Nanobody variants against a Mesorhizobium CopG family transcriptional regulator

The target is a CopG family transcriptional regulator from Mesorhizobium: MRELPFDVDADAVIEVGRYLDGHAKTTAVSISEALRVIRRRVNKSRVGDSGLEELIVESAAARKLALLLDNHN

The starting nanobody, numbered sequentially rather than by an antibody scheme, is: EVQLLESGGGEVQPGGSLRLSCAASGFTLGDWIMSWYRQAPGKQREWVSTILRGTITLYAESVKGRFTISRDNAKNTLYLQMSSLRAEDTAVYYCAKNNNRNYYTIGDESLIEYWGQGTLVTVKP

Predicted starting complex, target first:
């Protein structure tokens, strides 16, 4: 079982949700854009970029939003 | 030619564990989005788990916490570790390769270009 550091960072959860709830259902969520935008909103969060990416992907998938996996190493 | 060859299915008691394998040939498995699906007798095929490029994994709610998807790029093989198995997990399990590397929608079979032959998992009542 993979566990996110999600339960220790309510601010990241809230901001990811806001971003995705405002996202049009007809377009794919760009992971790179989402990460950049949300990171600025949660700049004091302890969640790392890798953890935030996982949260975005999981939350978007749960909402049945399409994903554009454009965040490269 | 692309092939996906599943193995590891069998009969198991409730609460038991199995590890399914899907050996891939004809492409580099680690470059692609890979999924497990399953089809119980008389039911529609349903999504189980997906591994995206890298290490990000997604799970159907019914298997979360019990199943783990992984891959071994040196062996070009996808795995599904199943534990705490229940009667409702009885199904033919399929390995599936997405038709692209970057676009993903959960459970959308129109994005799947290759399916394995399936391996039967039976959890005894």
């Amino acid at each position: 079982m993979r566990e996110l550091p999600f339960d220790v960072d309510a601010d990241a959860v809230i901001e990811v949700g806001r971003y995705l709830d405002g996202h049009a259902k007809t377009t794919a969520v760009s992971i790179s854009e989402a990460l950049r935008v949300i990171r600025r909103r949660v700049n004091k969060s302890r969640v790392g970029d890798s953890g935030l990416e996982e949260l975005i992907v999981e939350s978007a998938a749960a909402r049945k939003l399409a994903l554009l996996l454009d965040n490269h190493n | 030619e692309v092939q996906l060859l599943e193995s590891g299915g069998g009969e198991v008691q409730p609460g038991g564990s199995l590890r399914l394998s899907c050996a891939a040939s004809g492409f580099t498995l680690g470059d692609w989005i890979m999924s497990w699906y399953r089809q119980a007798p008389g039911k529609q095929r349903e999504w189980v788990s997906t591994i995206l490029r890298g290490t990000i994994t997604l799970y159907a709610e019914s298997v979360k916490g019990r199943f783990t998807i992984s891959r071994d790029n040196a062996k070009n093989t996808l795995y599904l570790q199943m534990s705490s198995l229940r009667a409702e997990d009885t199904a033919v399990y399929y390995c599936a390769k997405n038709n692209n590397r970057n676009y993903y929608t959960i459970g959308d079979e129109s994005l799947i270009e290759y399916w394995g032959q399936g391996t039967l998992v039976t959890v005894k009542p």

All structures and binding effects described here are computed predictions, and none has been measured in a laboratory.

1. The first variant makes two CDR2 substitutions, R53W and I56K. Binder R53 only grazes target L69, while I56 rests against target E53, E54 and V57. The calculation disfavors the pair, so the starting design remains the current lead. W53 reaches target L69, N71 and H72, and K56 forms a salt bridge with target E53 but leaves E54 and V57. Lost nonpolar contact may outweigh the gains, although neither substitution is tested alone.

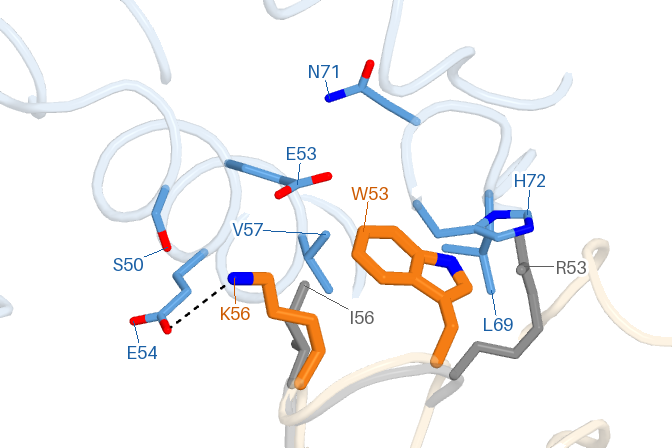
R53W and I56K near target E53, E54, V57, L69, N71 and H72, with old side chains gray, new ones orange and target residues blue. Only one of the repeated predictions is pictured each time, with dashes for its possible hydrogen bonds; the text follows the consensus of the predictions, so the two can differ.

2. N102Y changes a CDR3 residue whose backbone hydrogen-bonds to the backbone of target L69. It is predicted to be tolerated, with no clear gain, and is not kept. Tyrosine makes the same bond, which probably explains the result, since a main-chain interaction need not depend on the side chain.

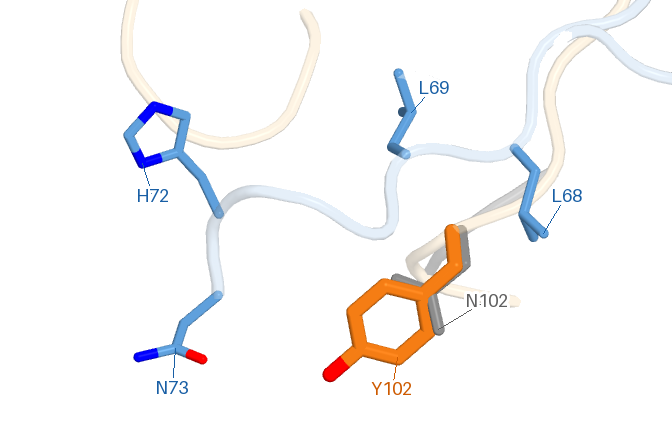
N102Y beside target L68, L69, H72 and N73.

3. Next come T57E in CDR2 and Y103N in CDR3. Binder T57 has marginal contact with target E58, and Y103 lies against target A28 and A66. The modelled interface deteriorates relative to the current lead. E57 remains peripheral, while N103 loses both alanines and only brushes target L67 and L68. Removing a broad ring from these small nonpolar residues is a plausible cause, but placing an acid near target E58 could also contribute.

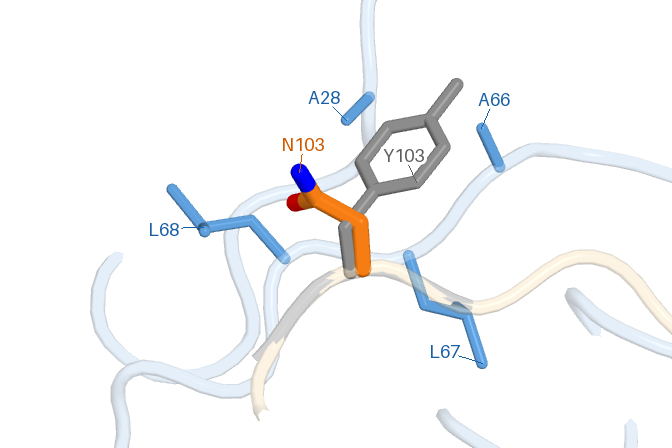
Y103N with target A28, A66, L67 and L68.

4. T57D and Y103L replace the same threonine near target E58 and the same tyrosine over target A28 and A66. By the model, this variant is less likely to bind than the current lead. D57 has no persistent contact, and L103 just reaches target A28 and L67. Hydrophobicity alone may not replace the flat ring, though the added acid again complicates the reading.

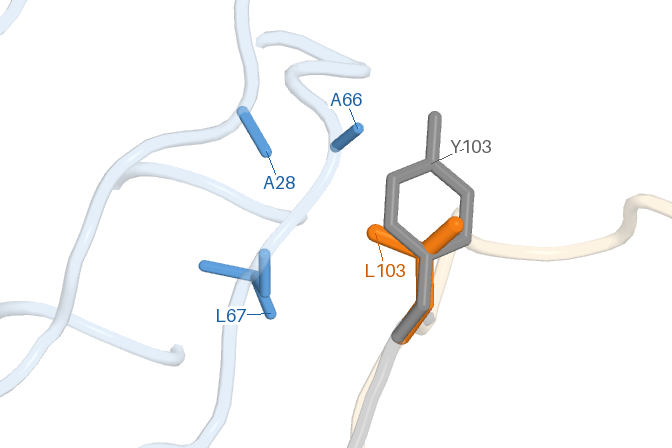
Y103L with target A28, A66 and L67.

5. N102A is paired with Y103I, changing the residue bonded to the backbone of target L69 and the ring covering target A28 and A66. The combination is predicted to diminish binding and is dropped. A102 keeps the hydrogen bond, whereas I103 settles against target L68 instead of the alanines. With the bond intact, the altered packing at 103 looks the likelier cause.

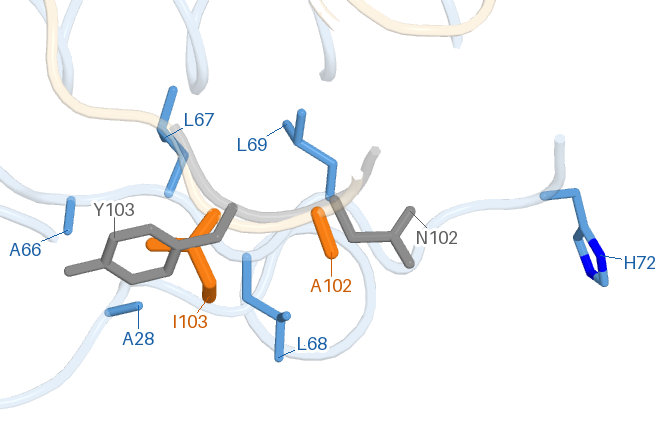
N102A and Y103I among target A28, A66, L67, L68, L69 and H72.

6. This variant combines G54S in CDR2 with T105L in CDR3. Binder G54 has no consistent target contact, and T105 only skims target K64 and A66. The modelled interface improves, and the variant becomes the current lead. S54 lightly meets target E53, while L105 sits firmly against target A66. Leucine's larger nonpolar surface probably suits the alanine methyl group better than threonine does, but the gain belongs to the pair.

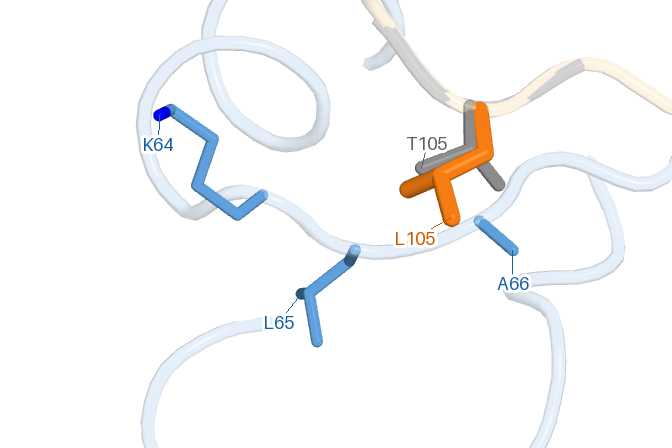
T105L next to target K64, L65 and A66.

7. Y103S, made alone, replaces the ring that rests on target A28 and A66. It is predicted to be severely damaging, so the current lead keeps its tyrosine. Serine makes only faint contact with target L67 and L68. This result isolates position 103, and suggests that a small polar side chain cannot cover the surface that tyrosine buries.

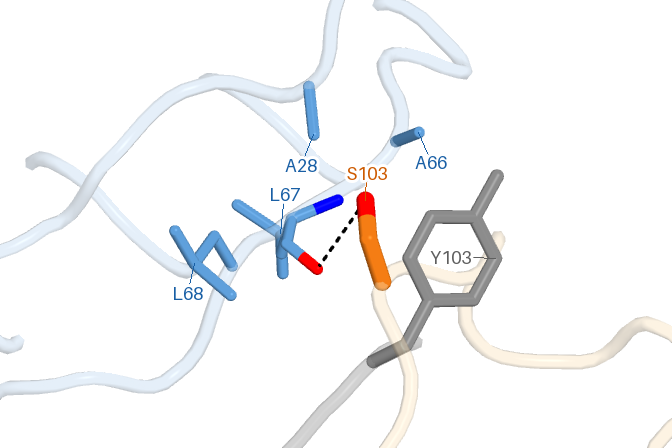
Y103S with target A28, A66, L67 and L68.

8. I56V removes one carbon from the CDR2 side chain lying on the target helix at E53, E54 and V57. The calculation disfavors it, and I56 stays. Valine still meets target E54 and V57 but no longer packs against E53. The extra reach of isoleucine appears to matter, perhaps because it covers the nonpolar stem of that glutamate.

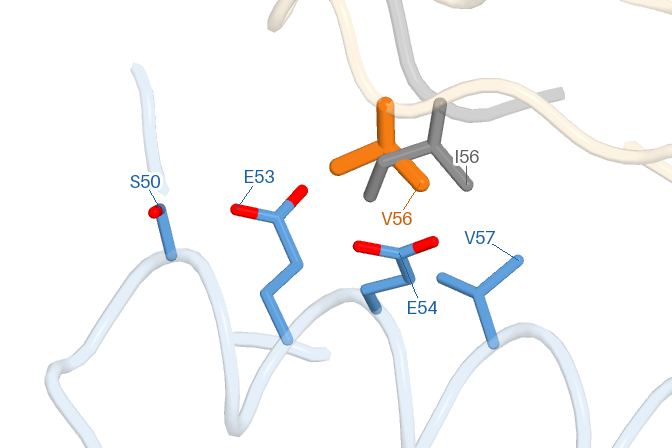
I56V against target S50, E53, E54 and V57.

9. N102D and Y103T alter the backbone partner of target L69 and the side chain over target A28 and A66. By the model, the variant is far less likely to bind, and it is set aside. D102 preserves the backbone bond, but T103 has only glancing contact with target L67 and L68. This fits the other replacements of Y103, although a cost from the new charge at 102 cannot be excluded.

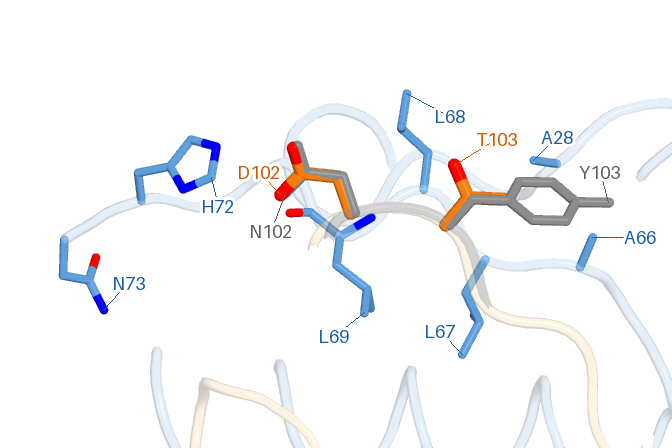
N102D and Y103T with target A28, A66, L67, L68 and L69.

10. N99G and R101P both fall in CDR3, where N99 makes no stable target contact and R101 just grazes target L69. Together they are predicted to boost binding, and both enter the current lead. G99 still has no lasting contact and P101 remains marginal, so the contacts do not explain the gain. Glycine permits unusual backbone angles and proline restricts them, which might help the loop adopt a suitable shape.

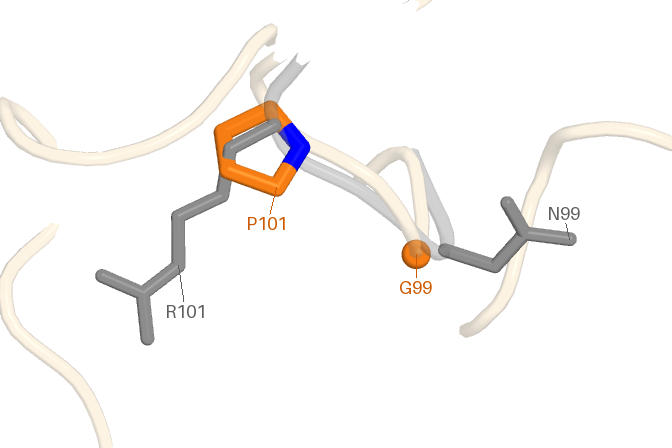
N99G and R101P, with no target residue near enough to be drawn.

11. L52V in CDR2 comes with I106T in CDR3. In the current lead, L52 leans on target L69, and I106 on target A61 and K64. Predicted binding is essentially unchanged, and neither is adopted. V52 retains L69, while T106 keeps only a light touch on A61. Binder R53 also gains a salt bridge to target E53 and a hydrogen bond to target N71, which may offset the lost packing.

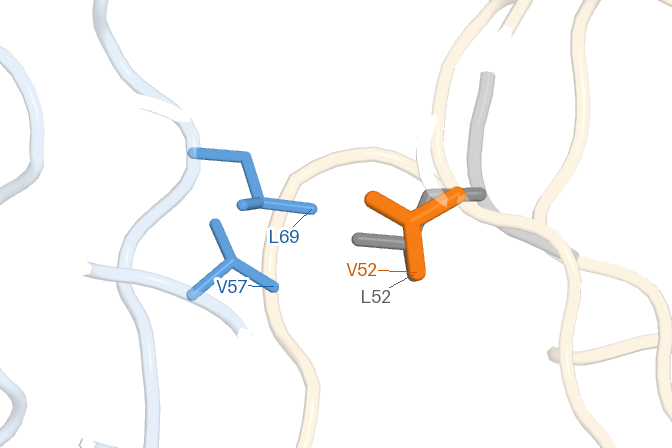
L52V with target V57 and L69.

12. N102W puts a bulky aromatic at the position that bonds to the backbone of target L69. The calculation is indifferent, and the current lead keeps N102. Tryptophan preserves the hydrogen bond without adding firm packing, supporting the idea that this position works mainly through its main chain.

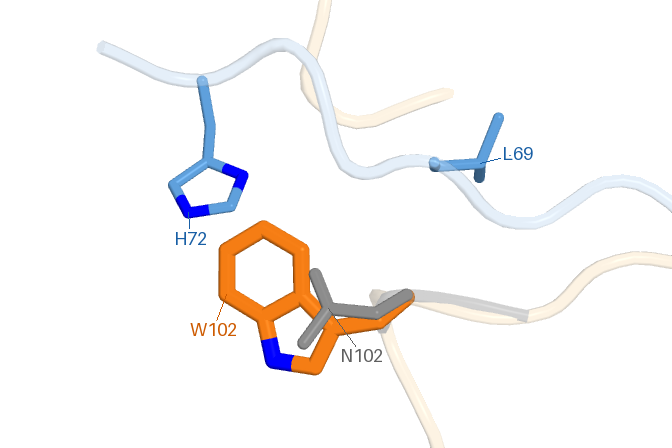
N102W beside target L69 and H72.

13. L105G and I106V shrink two CDR3 neighbors. Binder L105 contacts target K64 and A66, and I106 contacts target A61 and K64. The pair is predicted to be tolerated without benefit, so it is not carried forward. G105 retains only a trace of contact with A66, while V106 keeps both partners. Either both changes matter little or their effects cancel.

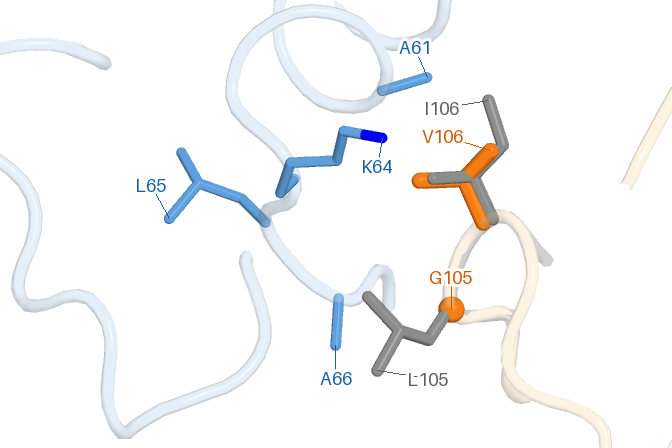
L105G and I106V with target A61, K64, L65 and A66.

14. L52H and N102L change two binder residues that meet target L69, the first through its side chain and the second through its backbone. The modelled interface deteriorates sharply, and the current lead stands. H52 still contacts L69, and L102 keeps the bond while adding contact with target L68. Elsewhere, however, binder I56 loses target E54 and binder I106 loses target K64. Since 102 accepts other large residues, the more polar histidine may be unsettling the fit, but it is not tested separately.

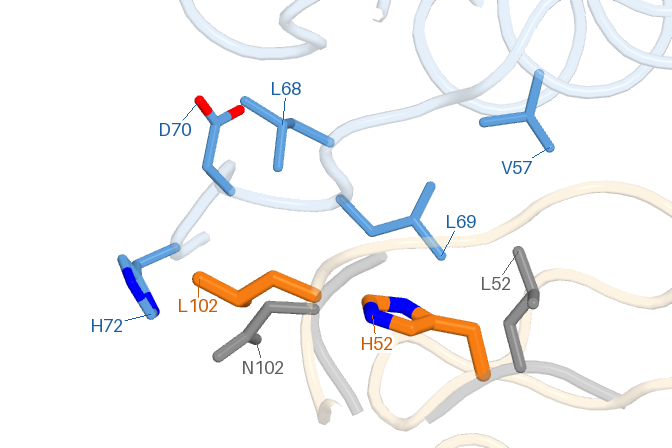
L52H and N102L near target V57, L68, L69, D70 and H72.

15. Y104R replaces a CDR3 tyrosine that both lies against target L67 and shares a backbone hydrogen bond with it. The calculation strongly disfavors the substitution, and it is discarded. The model cannot place this variant reliably, so there are no trustworthy new contacts to interpret. A long, positively charged side chain may be hard to accommodate here.

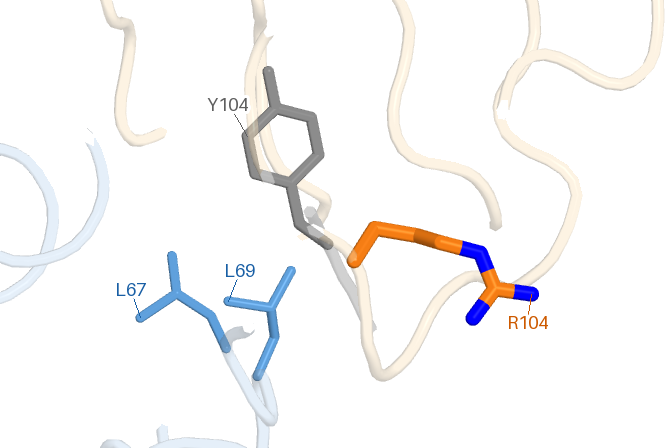
Y104R with target L67 and L69.

16. I106V is now made alone, at the residue touching target A61 and K64. It is predicted to be advantageous and joins the current lead. Valine keeps the same partners, so the contacts offer no clear explanation, though the smaller branched side chain may fit more comfortably. Variant 13 made this substitution alongside L105G with no net gain, which suggests that L105 is worth keeping.

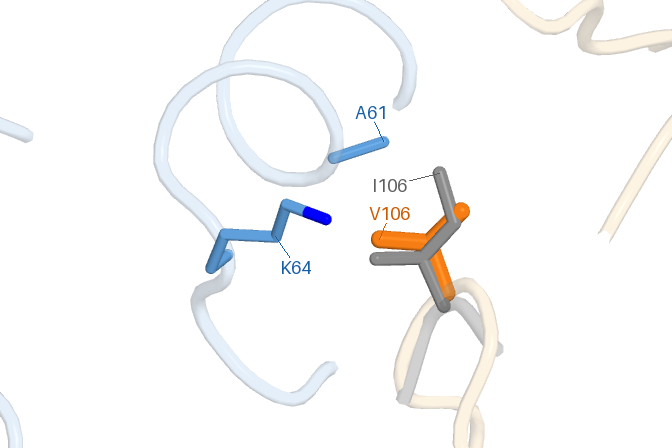
I106V against target A61 and K64.

17. Y104D puts a short acid in place of the tyrosine that packs against and hydrogen-bonds to target L67. By the model, binding is about as likely as before, and the current lead retains Y104. D104 keeps the backbone bond but gives up the packing, and binder L52 loses contact with target V57. The ring therefore seems dispensable, and arginine's penalty more likely reflects its own charge or shape.

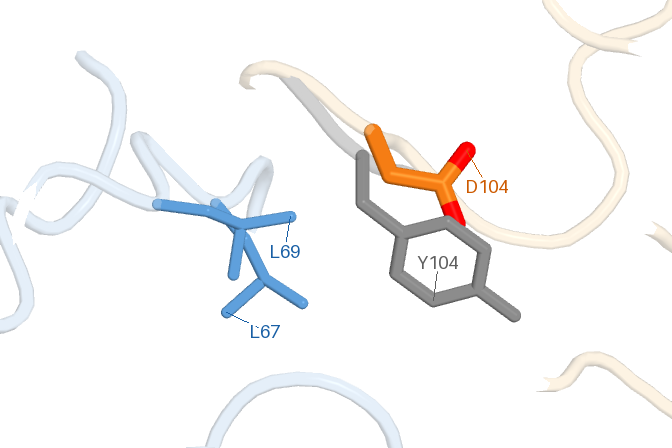
Y104D with target L67 and L69.

The best design overall is variant 16, which carries G54S, N99G, R101P, T105L and I106V. The calculation favors it over the start by a large margin, and its interface is predicted with confidence. Its sequence is: EVQLLESGGGEVQPGGSLRLSCAASGFTLGDWIMSWYRQAPGKQREWVSTILRSTITLYAESVKGRFTISRDNAKNTLYLQMSSLRAEDTAVYYCAKNGNPNYYLVGDESLIEYWGQGTLVTVKP

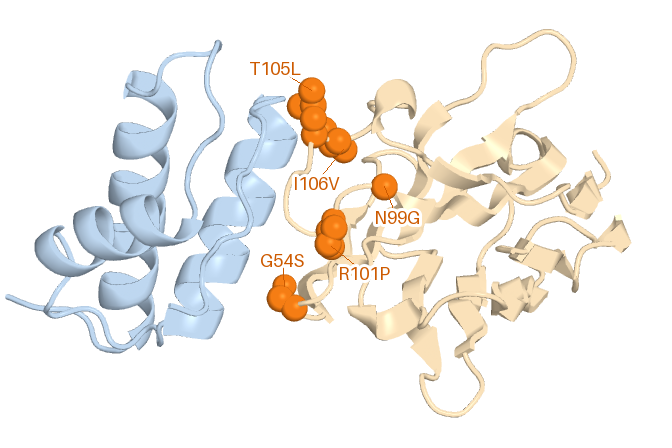
The whole final complex, with the target pale blue, the binder pale orange and side chains that differ from the start as orange spheres.

For this target, the predictions favor nonpolar packing along its helix combined with backbone pairing along the loop that follows. On the helix, binder I56 covers target E53, E54 and V57, and binder L58 covers target V57, E58 and A61. Binder L52 spans target V57 and L69, with binder I33 also meeting L69. Isoleucine is preferred to valine at 56, and an aliphatic residue looks safest at 52. I33 and L58 are never varied, so their preferences are unknown.

In CDR3, positions 102 and 104 supply backbone hydrogen bonds to target L69 and L67 and tolerate quite different side chains. Position 103 is stricter, with tyrosine over target A28 and A66 favored above every variant that replaces it. The model also prefers leucine at 105, against target K64, L65 and A66, and valine at 106, against target A61 and K64. G99 and P101 are favored as a pair despite having little target contact. The predictions argue against smaller, nonaromatic residues at 103, arginine at 104 and shortening I56, and, with less certainty because they come in pairs, against lysine at 56 and histidine at 52.